Mutating an Antibody Fv Against a Bacterial Zinc-Finger Protein

The target is a transcription factor zinc-finger domain-containing protein from unclassified Elusimicrobiota.

Target sequence: MAHCPKCRVIELEEFDSEKGIKLDQCPECGGRWFDMGELEKSSAHPEKVAQAKIDGPLRPRETDRNCPRCDRAMLNAGFISEFLRADLCQDGHGLWLDKHELHLVDKLLAE

Starting antibody, VH and VL, each numbered sequentially from its first residue: VH: QVQLVQSGGGLVQPGGSLRVSCAASGFTDDDHKLDWVRQAPGKGFEWVGRSRYISDKWTTEYAASVRGRFTISRHTSEDLLYLELNTVKTEDTAVYFCARELKVPTRLGLSTRGFDIWGQGTMVTVSS VL: DIQMTQSPSSVSASVGDRVIITCRASQGIEKFLAWYQQKPGRAPRLLIYDASTLQSGVPSRFSGRGSGTEFTLTINSLQPEDFATYYCQQDHKRLYTFGGGTKVEIK

Folding the sequences together gives this model.
């Protein structure tokens, strides 16, 4: 069972995105989990996501939010932009975005 | 040398309380990931709980078998980890180990893998 | 909780023998598996993490394999100091669980 990193006890629900990619979302807070590769596939600009992975996390700090795949504490960091905060699995399983960060993703990746 | 030196333990009646202690020695870095693991006589291991420093606060986690009865605390200025056993049961009889989680580098940061340093163990016997 | 099942529970062997110990997980744990050696009255010693990575100072006669649900520890040429009990442990989920152990005894 995969649990929401923010709400802890709430199970993530799979849904089909507009681009046909199966993603995981918290029904309570609306945050979204992207397994490795899923953000790129959801983006019009996968090269920006790839460059952010090469550039590495911006101003990282460990949090008490756990990866829904391995339960290890994630790394809260900026990626792509210092203003876009994600929780990154340090073992590379994926990343979590709070609901409000999804608006920034839409803006940054649409251009 | 890096080591974990334990003390405390002993005999306690069911329903009673006692404390076991773990002192960190020779650590050259700031190591905040220590766990308690127990081994009943002639049996395997059971993870008990952990104490971690994350986001400027101490957090604790417990196995279901001990949650609400055991308390883990850490005195950072003294490099001491405590396990307080309360409302003990006969099934709590075990050797209690403190252990350090091994940190390994990853592309994004650090992760943990098993326990690379163990204390010598402290026997706790719960008997009528 | 992830149940870890070890086999065999014990094995009798001679110095120089090849010993294989199996650990099975009740669900997929990727490569998040550690192996420990424990001698009577002593704390365990970490041998292998990530299923196959030897811890510093562990002799190369020890090796680990596996991923997902099935894992093995191999001792290629048993030495007198290898008579001990061996345990696997999953660290895929934060509620760590251990196998029941395998005692390696002198024949």
């Amino acid at each position: 069972m995969a649990h929401c990193p923010k709400c802890r006890v709430i199970e993530l629900e799979e849904f089909d995105s507009e681009k046909g990619i199966k993603l995981d979302q918290c029904p309570e807070c609306g945050g979204r989990w992207f397994d490795m590769g899923e953000l790129e596939k959801s983006s019009a600009h996968p090269e920006k996501v790839a460059q952010a992975k090469i550039d590495g996390p911006l101003r990282p700090r460990e949090t008490d939010r756990n990866c829904p795949r391995c339960d290890r504490a994630m790394l809260n960091a900026g990626f792509i932009s210092e203003f876009l905060r994600a929780d990154l699995c340090q073992d590379g399983h994926g990343l979590w975005l709070d609901k409000h960060e999804l608006h920034l993703v839409d803006k940054l990746l649409a251009e | 040398q890096v080591q974990l030196v334990q003390s405390g333990g002993g005999l306690v009646q069911p329903g009673g309380s006692l404390r076991v202690s773990c002192a960190a020695s020779g650590f050259t870095d700031d190591d905040h990931k220590l766990d308690w693991v127990r081994q009943a006589p002639g049996k395997g291991f059971e993870w008990v709980g952990r104490s971690r420093y994350i986001s400027d606060k101490w957090t604790t986690e417990y196995a279901a078998s001990v949650r609400g009865r055991f308390t883990i605390s850490r005195h950072t200025s003294e490099d001491l980890l405590y396990l307080e056993l309360n409302t003990v049961k006969t099934e709590d009889t075990a050797v209690y180990f403190c252990a350090r989680e091994l940190k390994v580098p990853t592309r994004l940061g650090l992760s943990t893998r098993g326990f690379d340093i163990w204390g010598q163990g402290t026997m706790v016997t719960v008997s009528s | 909780d992830i149940q870890m099942t070890q086999s065999p529970s014990s094995v009798s062997a001679s110095v120089g023998d090849r010993v294989i110990i199996t650990c099975r997980a009740s669900q997929g744990i990727e490569k998040f598996l550690a192996w420990y050696q424990q001698k009577p009255g002593r704390a365990p010693r970490l041998l292998i993490y990530d299923a196959s990575t030897l811890q510093s100072g562990v002799p190369s006669r020890f090796s680990g394999r596996g991923s997902g649900t099935e894992f093995t520890l191999t001792i290629n040429s048993l030495q007198p100091e290898d008579f001990a009990t061996y345990y696997c442990q999953q660290d895929h989920k934060r509620l760590y669980t251990f196998g029941g152990g395998t005692k390696v005894e002198i024949k």

Every structure and every effect described here comes from computer prediction; none has been tested at the bench.

1. Step 1 combined VH S111Y/T112Q with VL K93Y, and predicted affinity decreased sharply, so the parent sequence stayed as it was. In the parent, VH S111 in CDR-H3 hydrogen-bonded to target R72 and D91, and the backbone of its neighbor T112 bonded to R72. VL K93, in CDR-L3, bonded to the backbone of target R69 and lay against D71. With all three changed, the model no longer placed the interface with confidence. One likely factor is that tyrosine at VL 93 gave up a positive charge beside the acidic D71.

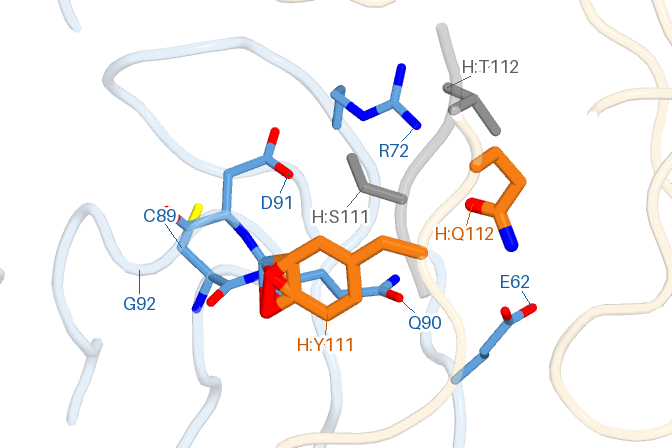
VH S111Y/T112Q near target R72, Q90 and D91, with the old side chains in gray, the new ones in orange and the target in blue. Throughout, dashed lines are the polar contacts of just the one model drawn; the text counts only contacts that most of the models share.

2. Step 2 paired two VH mutations, I54Q in CDR-H2 and T112W in CDR-H3. This scored far below the parent sequence, which was kept. I54 had rested its greasy side chain on target T63 and D64, while T112 held R72 through its backbone. Neither replacement settled into a reliable modelled position. Glutamine is polar and tryptophan is very large, so a poor match at either site could be to blame; the pair can't tell us which.

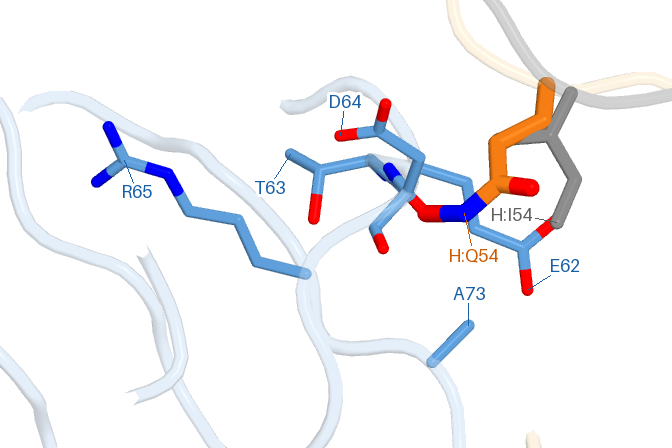
VH I54Q beside target E62, T63 and D64.

3. Step 3 brought together VH R107Q and VL F32D, and is predicted to weaken binding badly. The parent sequence carried on. R107, in CDR-H3, had used its side chain to bond to the backbone of target K53. F32, in CDR-L1, had spread its ring over target R72, D91 and H93. The variant's interface could not be modelled convincingly. Aspartate swaps that ring for a negative charge close to target D91, which probably hurt, though R107Q may have added to the loss.

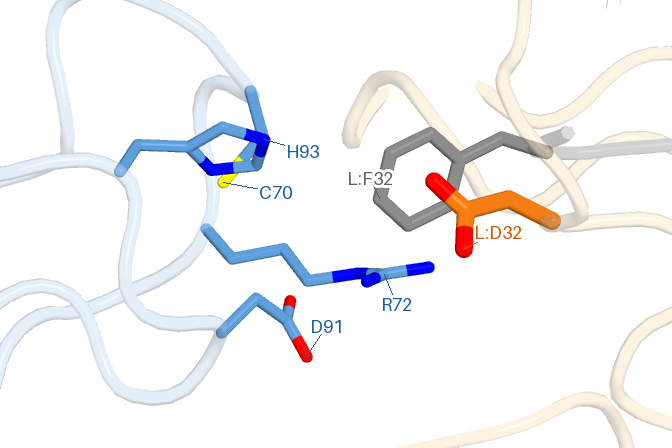
VL F32D near target R72, D91 and H93.

4. In step 4 the mutations were VH L108R and S111V, both in CDR-H3. The result was a large predicted loss, and the parent sequence was retained. L108 had sat against target Q90, and S111 had supplied hydrogen bonds to R72 and D91. Once both changed, the predicted contacts dissolved into uncertainty. Valine's side chain cannot hydrogen-bond, and arginine puts a charge where a greasy residue had been; either seems a plausible cause.

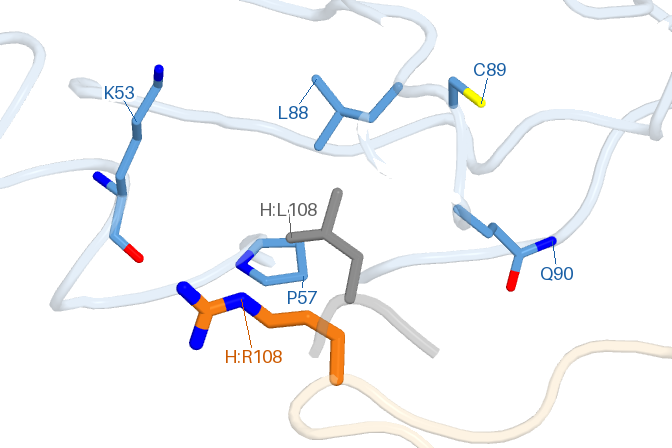
VH L108R, laid onto the earlier design's pose, near target P57, L88 and Q90.

5. Step 5 joined VH R52K and L108N. It was expected to hurt binding severely, and the parent sequence did not change. R52, in CDR-H2, had made only slight contact with target A73, whereas L108 had a real packing contact with Q90. The model offered no dependable placement for the variant. Since lysine keeps the charge of arginine, the polar asparagine at 108 looks the likelier problem, but the two were never separated.

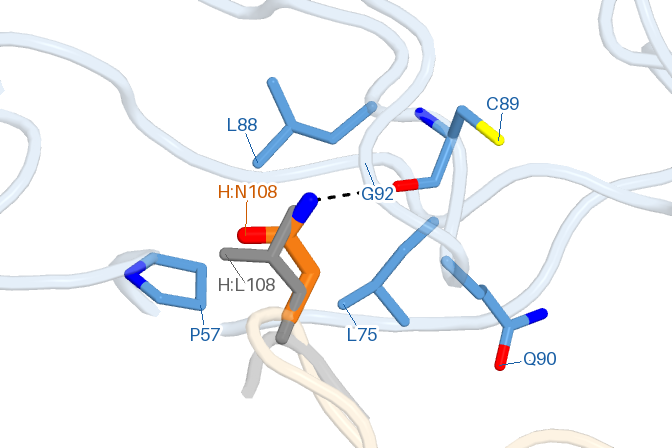
VH L108N near target P57, L75, L88 and Q90.

6. Step 6 made three VH mutations, S55T, T106G and S111M, and predicted affinity fell steeply. The parent sequence stood. Before the change, all three side chains formed hydrogen bonds: S55 to the backbone of target E62, T106 to the backbone of Q90, and S111 to R72 and D91. Afterward, none had a trustworthy modelled contact. Glycine has no side chain and methionine's is greasy, so bonds at 106 and 111 were probably forfeited; threonine could still have bonded at 55.

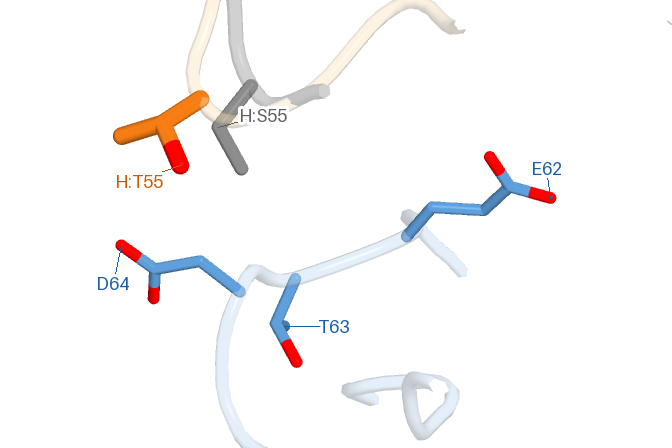
VH S55T beside target E62, T63 and D64.

7. Step 7 put VH K33R together with VH I54K. Again there was a large predicted loss, and the parent sequence remained. K33, in CDR-H1, had formed a salt bridge with target E62, close to where I54 packed on T63 and D64. The new interface was too uncertain to read. Arginine preserves the charge at 33, so I would look first at 54, where a charged side chain replaced a greasy one. That is still a guess.

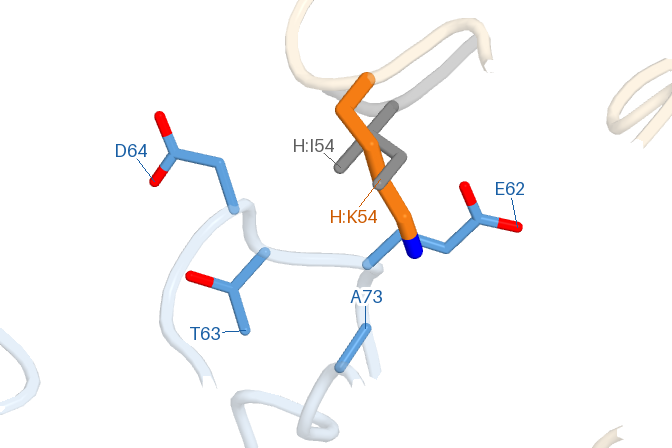
VH I54K beside target E62, T63 and D64.

8. Step 8 moved to CDR-L3 with VL K93N/R94Y, which scored far below the parent sequence and was not carried forward. K93 had bonded to the backbone of target R69, and both residues had packed on D71. The predicted arrangement did not hold together in the variant. Together the mutations removed two positive charges next to an acidic target residue, which may well explain much of the drop.

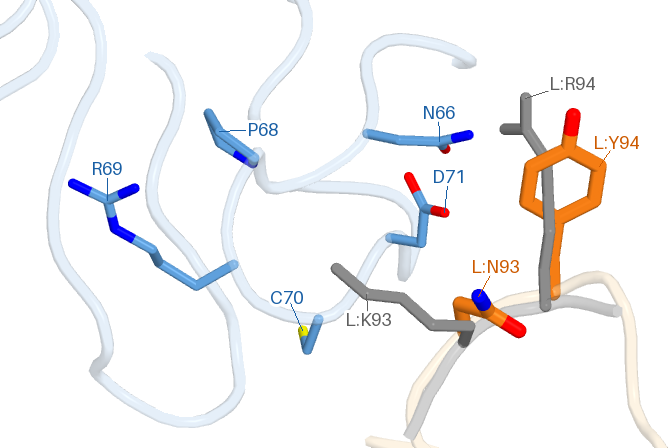
VL K93N/R94Y near target R69, C70 and D71.

9. Step 9 changed VH L108I and T112V, and predicted affinity increased. Both mutations were carried forward into a new parent sequence. I108 kept the packing on target Q90 and added L88. V112 kept its backbone hydrogen bond to R72, and its side chain now packed on R72 as well. The extra greasy contact probably helped, though the credit can't be divided between the two positions.

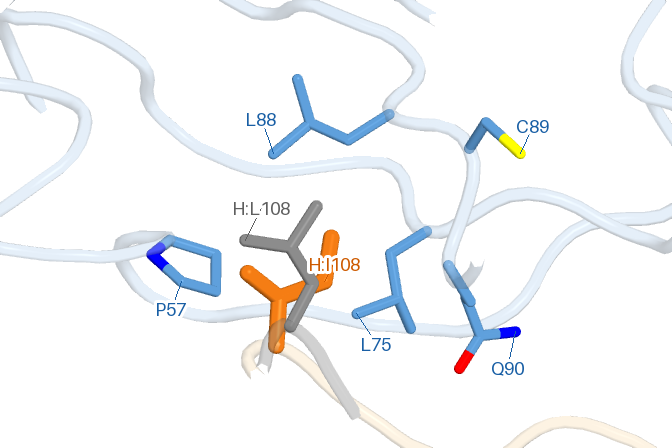
VH L108I near target P57, L75, L88 and Q90.

10. Step 10 tested VH S55R with VL F32L on the new parent. It is predicted to weaken binding greatly, so the parent sequence kept S55 and F32. By this point S55 made only light contact with target residues 61 to 64, while F32 still covered R72, D91 and H93. No clear interface came out of the model. Leucine is greasy but has no aromatic ring, and that may be what was missed at 32; the arginine at 55 could also have contributed.

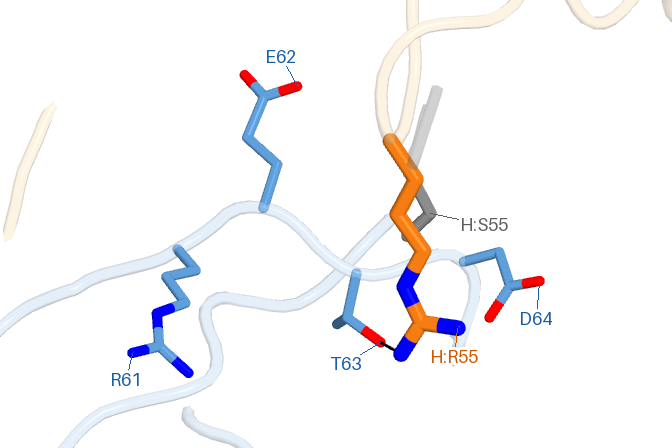
VH S55R beside target R61, E62, T63 and D64.

11. Step 11 introduced VH D30T in CDR-H1 and VH R52H in CDR-H2. It scored above the parent sequence, and both mutations were kept. Neither residue had a steady contact with the target, before or after. Nearby, S55 began to pack on target T63 while I54 let go of it, which is close to an even trade. The contacts don't account for this gain.

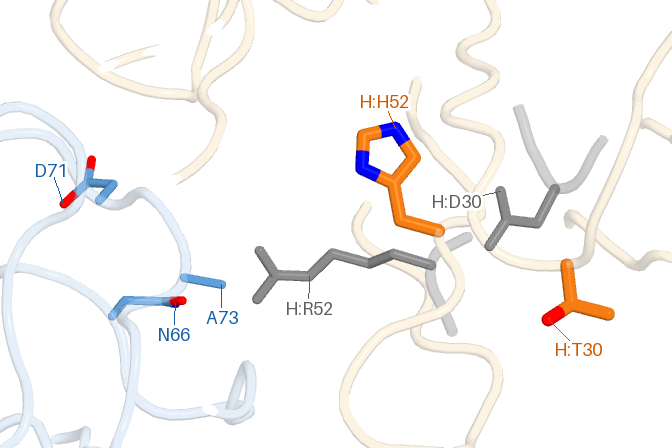
VH D30T/R52H with the nearest target residues, N66, D71 and A73.

12. Step 12 combined VH S55K/R107E with VL F32Y. There was a plain predicted loss, and the parent sequence was unchanged. This time the interface could be read. K55 swapped packing on target T63 for a glancing touch on E62, and E107 lost the bond to the backbone of K53. I108 also let go of P57 and L75. Y32, by contrast, packed on C70, R72 and H93 and hydrogen-bonded to D91, while VL H92 gained a bond to the backbone of R69. The losses on the VH side probably outweighed those gains.

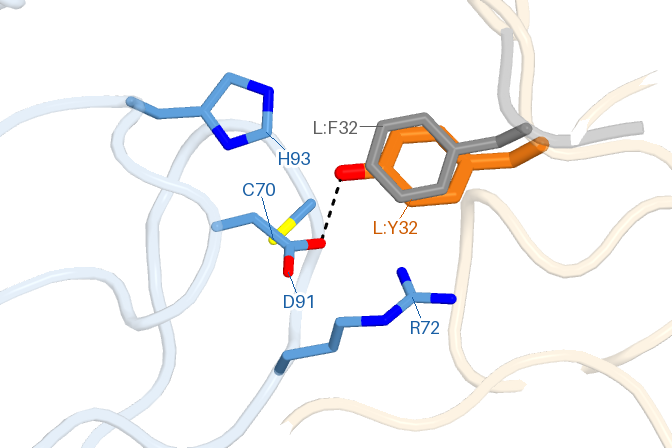
VL F32Y near target C70, R72, D91 and H93.

13. Step 13 carried VH V112I/R113K and VL R94F. Predicted affinity dropped heavily, and the parent sequence was kept. V112 had held target R72 through both backbone and side chain. R113 had a salt bridge with D91 despite lying near the like-charged R72, and R94 had packed on D71 while its backbone bonded there. All of this became unreliable in the model. Isoleucine and lysine are fairly conservative swaps, so the charge lost at VL 94 is a reasonable suspect.

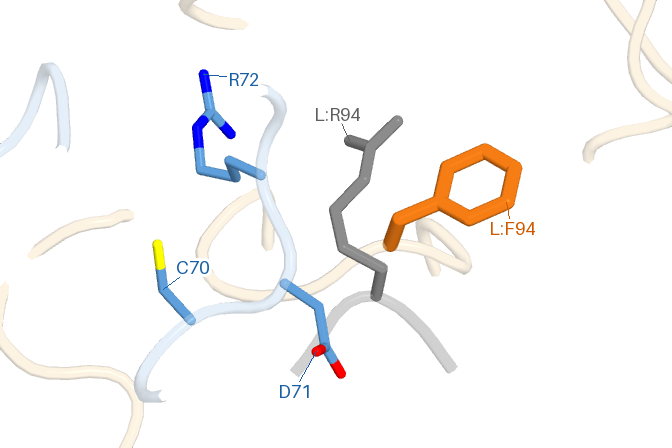
VL R94F near target C70, D71 and R72.

14. Step 14 paired VH D29I, in CDR-H1, with VL T53K, in CDR-L2. It scored far below the parent sequence, which went on without them. Neither position touched the target in either version. Elsewhere, I54 gained packing on target E62 and T63, and S55 formed a backbone-to-backbone bond with E62. Against that, S55 lost T63, V112 lost its packing on R72, and R94 lost its packing on D71. Such a mixed exchange doesn't really explain so large a drop.

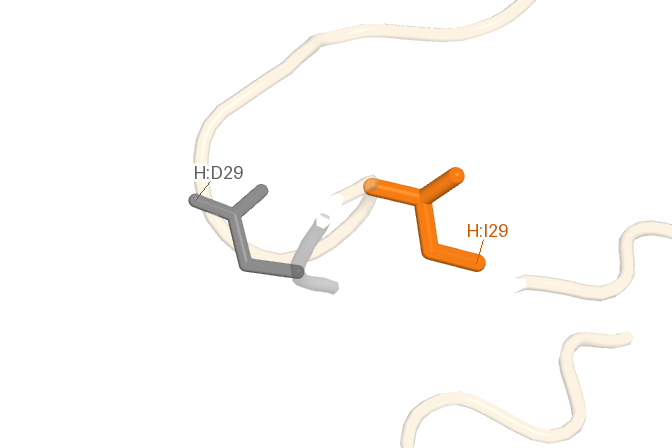
VH D29I, with no target residue close enough to be drawn.

15. Step 15 consisted of three VL mutations, F32Y/T53K/L95P, and is predicted to strengthen binding. All three joined the parent sequence. Y32 packed on target C70, R72 and H93 and hydrogen-bonded to D91, a bond phenylalanine's side chain cannot make. H92 gained packing on C70 and a bond to the backbone of R69, and I54 packed on T63. In exchange, S55 lost T63, S111 lost its bond to R72, and K93 lost its bond to the R69 backbone. K53 and P95 touched nothing on the target, so their share of the gain is unknown.

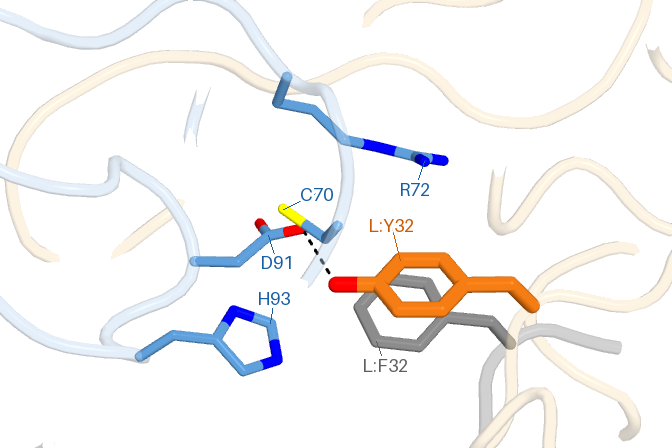
VL F32Y near target C70, R72, D91 and H93.

16. Step 16 set VH D29I alongside VL Y32F, a return to phenylalanine. Predicted affinity was essentially level with the parent sequence, which was kept. F32 gave up the hydrogen bond to target D91 but packed on it, along with C70, R72 and H93. S111 regained its bond to R72, while R94 lost packing on D71. The aromatic ring, common to both residues, may matter more here than tyrosine's hydroxyl.

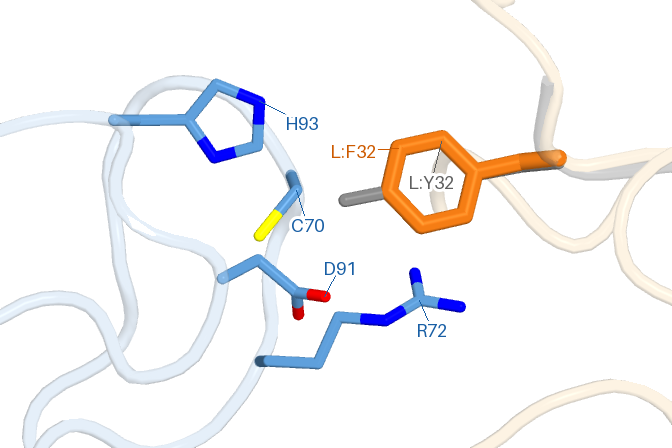
VL Y32F near target C70, R72, D91 and H93.

17. Step 17 matched VH I54W with VL R94K. This was a large predicted loss, and neither mutation was adopted. I54 had packed on target E62, T63 and D64. R94 had held D71 through packing and through bonds from both its backbone and its side chain to the D71 backbone. The variant's interface could not be placed with confidence. Lysine keeps the positive charge, so charge alone evidently didn't rescue the pair; tryptophan's bulk at 54 may have been too much.

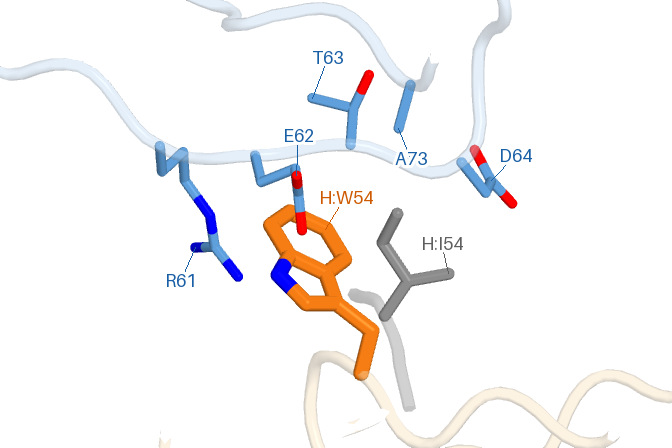
VH I54W, laid onto the earlier design's pose, near target E62, T63 and D64.

That was the last step, and the best design overall is the parent sequence from step 15. It carries VH D30T/R52H/L108I/T112V and VL F32Y/T53K/L95P, with a large predicted gain over the starting antibody.

Final antibody, VH and VL: VH: QVQLVQSGGGLVQPGGSLRVSCAASGFTDTDHKLDWVRQAPGKGFEWVGRSHYISDKWTTEYAASVRGRFTISRHTSEDLLYLELNTVKTEDTAVYFCARELKVPTRIGLSVRGFDIWGQGTMVTVSS VL: DIQMTQSPSSVSASVGDRVIITCRASQGIEKYLAWYQQKPGRAPRLLIYDASKLQSGVPSRFSGRGSGTEFTLTINSLQPEDFATYYCQQDHKRPYTFGGGTKVEIK

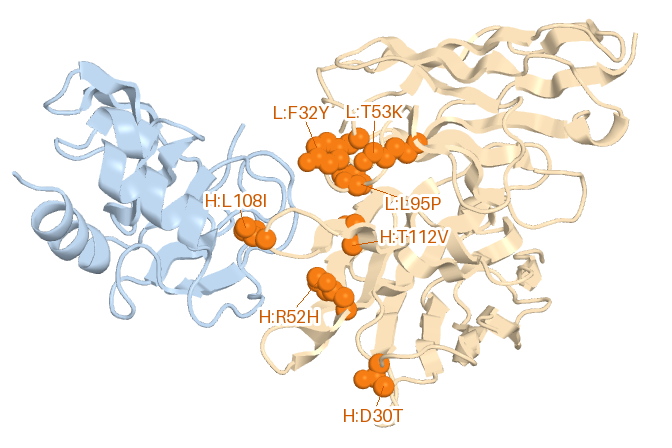
The whole final complex, with the target in pale blue, the binder in pale orange and the side chains that differ from the start as orange spheres.

So what does this target seem to want from a binder? The predictions favor a greasy, mid-sized center in CDR-H3. Isoleucine at VH 108 reached target P57, L75, L88 and Q90 in the final model, and valine at 112 packed on R72; polar or charged residues at 108 appeared only in losing combinations. Around that center, the predictions favor keeping the small, polar S111, T106 with its bond to the Q90 backbone, R107 with its bond to the K53 backbone, and R113 facing D91.

In CDR-H1 and CDR-H2, they favor K33 opposite E62 and isoleucine at 54, since glutamine, lysine and tryptophan there all came with large losses. On VL, position 32 calls for an aromatic residue, with tyrosine and phenylalanine nearly interchangeable, and K93 and R94 suit the acidic D71.

Some doubt remains. Every step changed at least two residues, so no single position was proven. Residues that never touch the target also deserve care: VL T53K sat in both a badly losing set and a winning one, and VH D29I went from a large loss to no real change when its partners and the parent differed. What the predictions favor avoiding is polar or oversized side chains at the greasy contacts, and the loss of positive charge beside D71.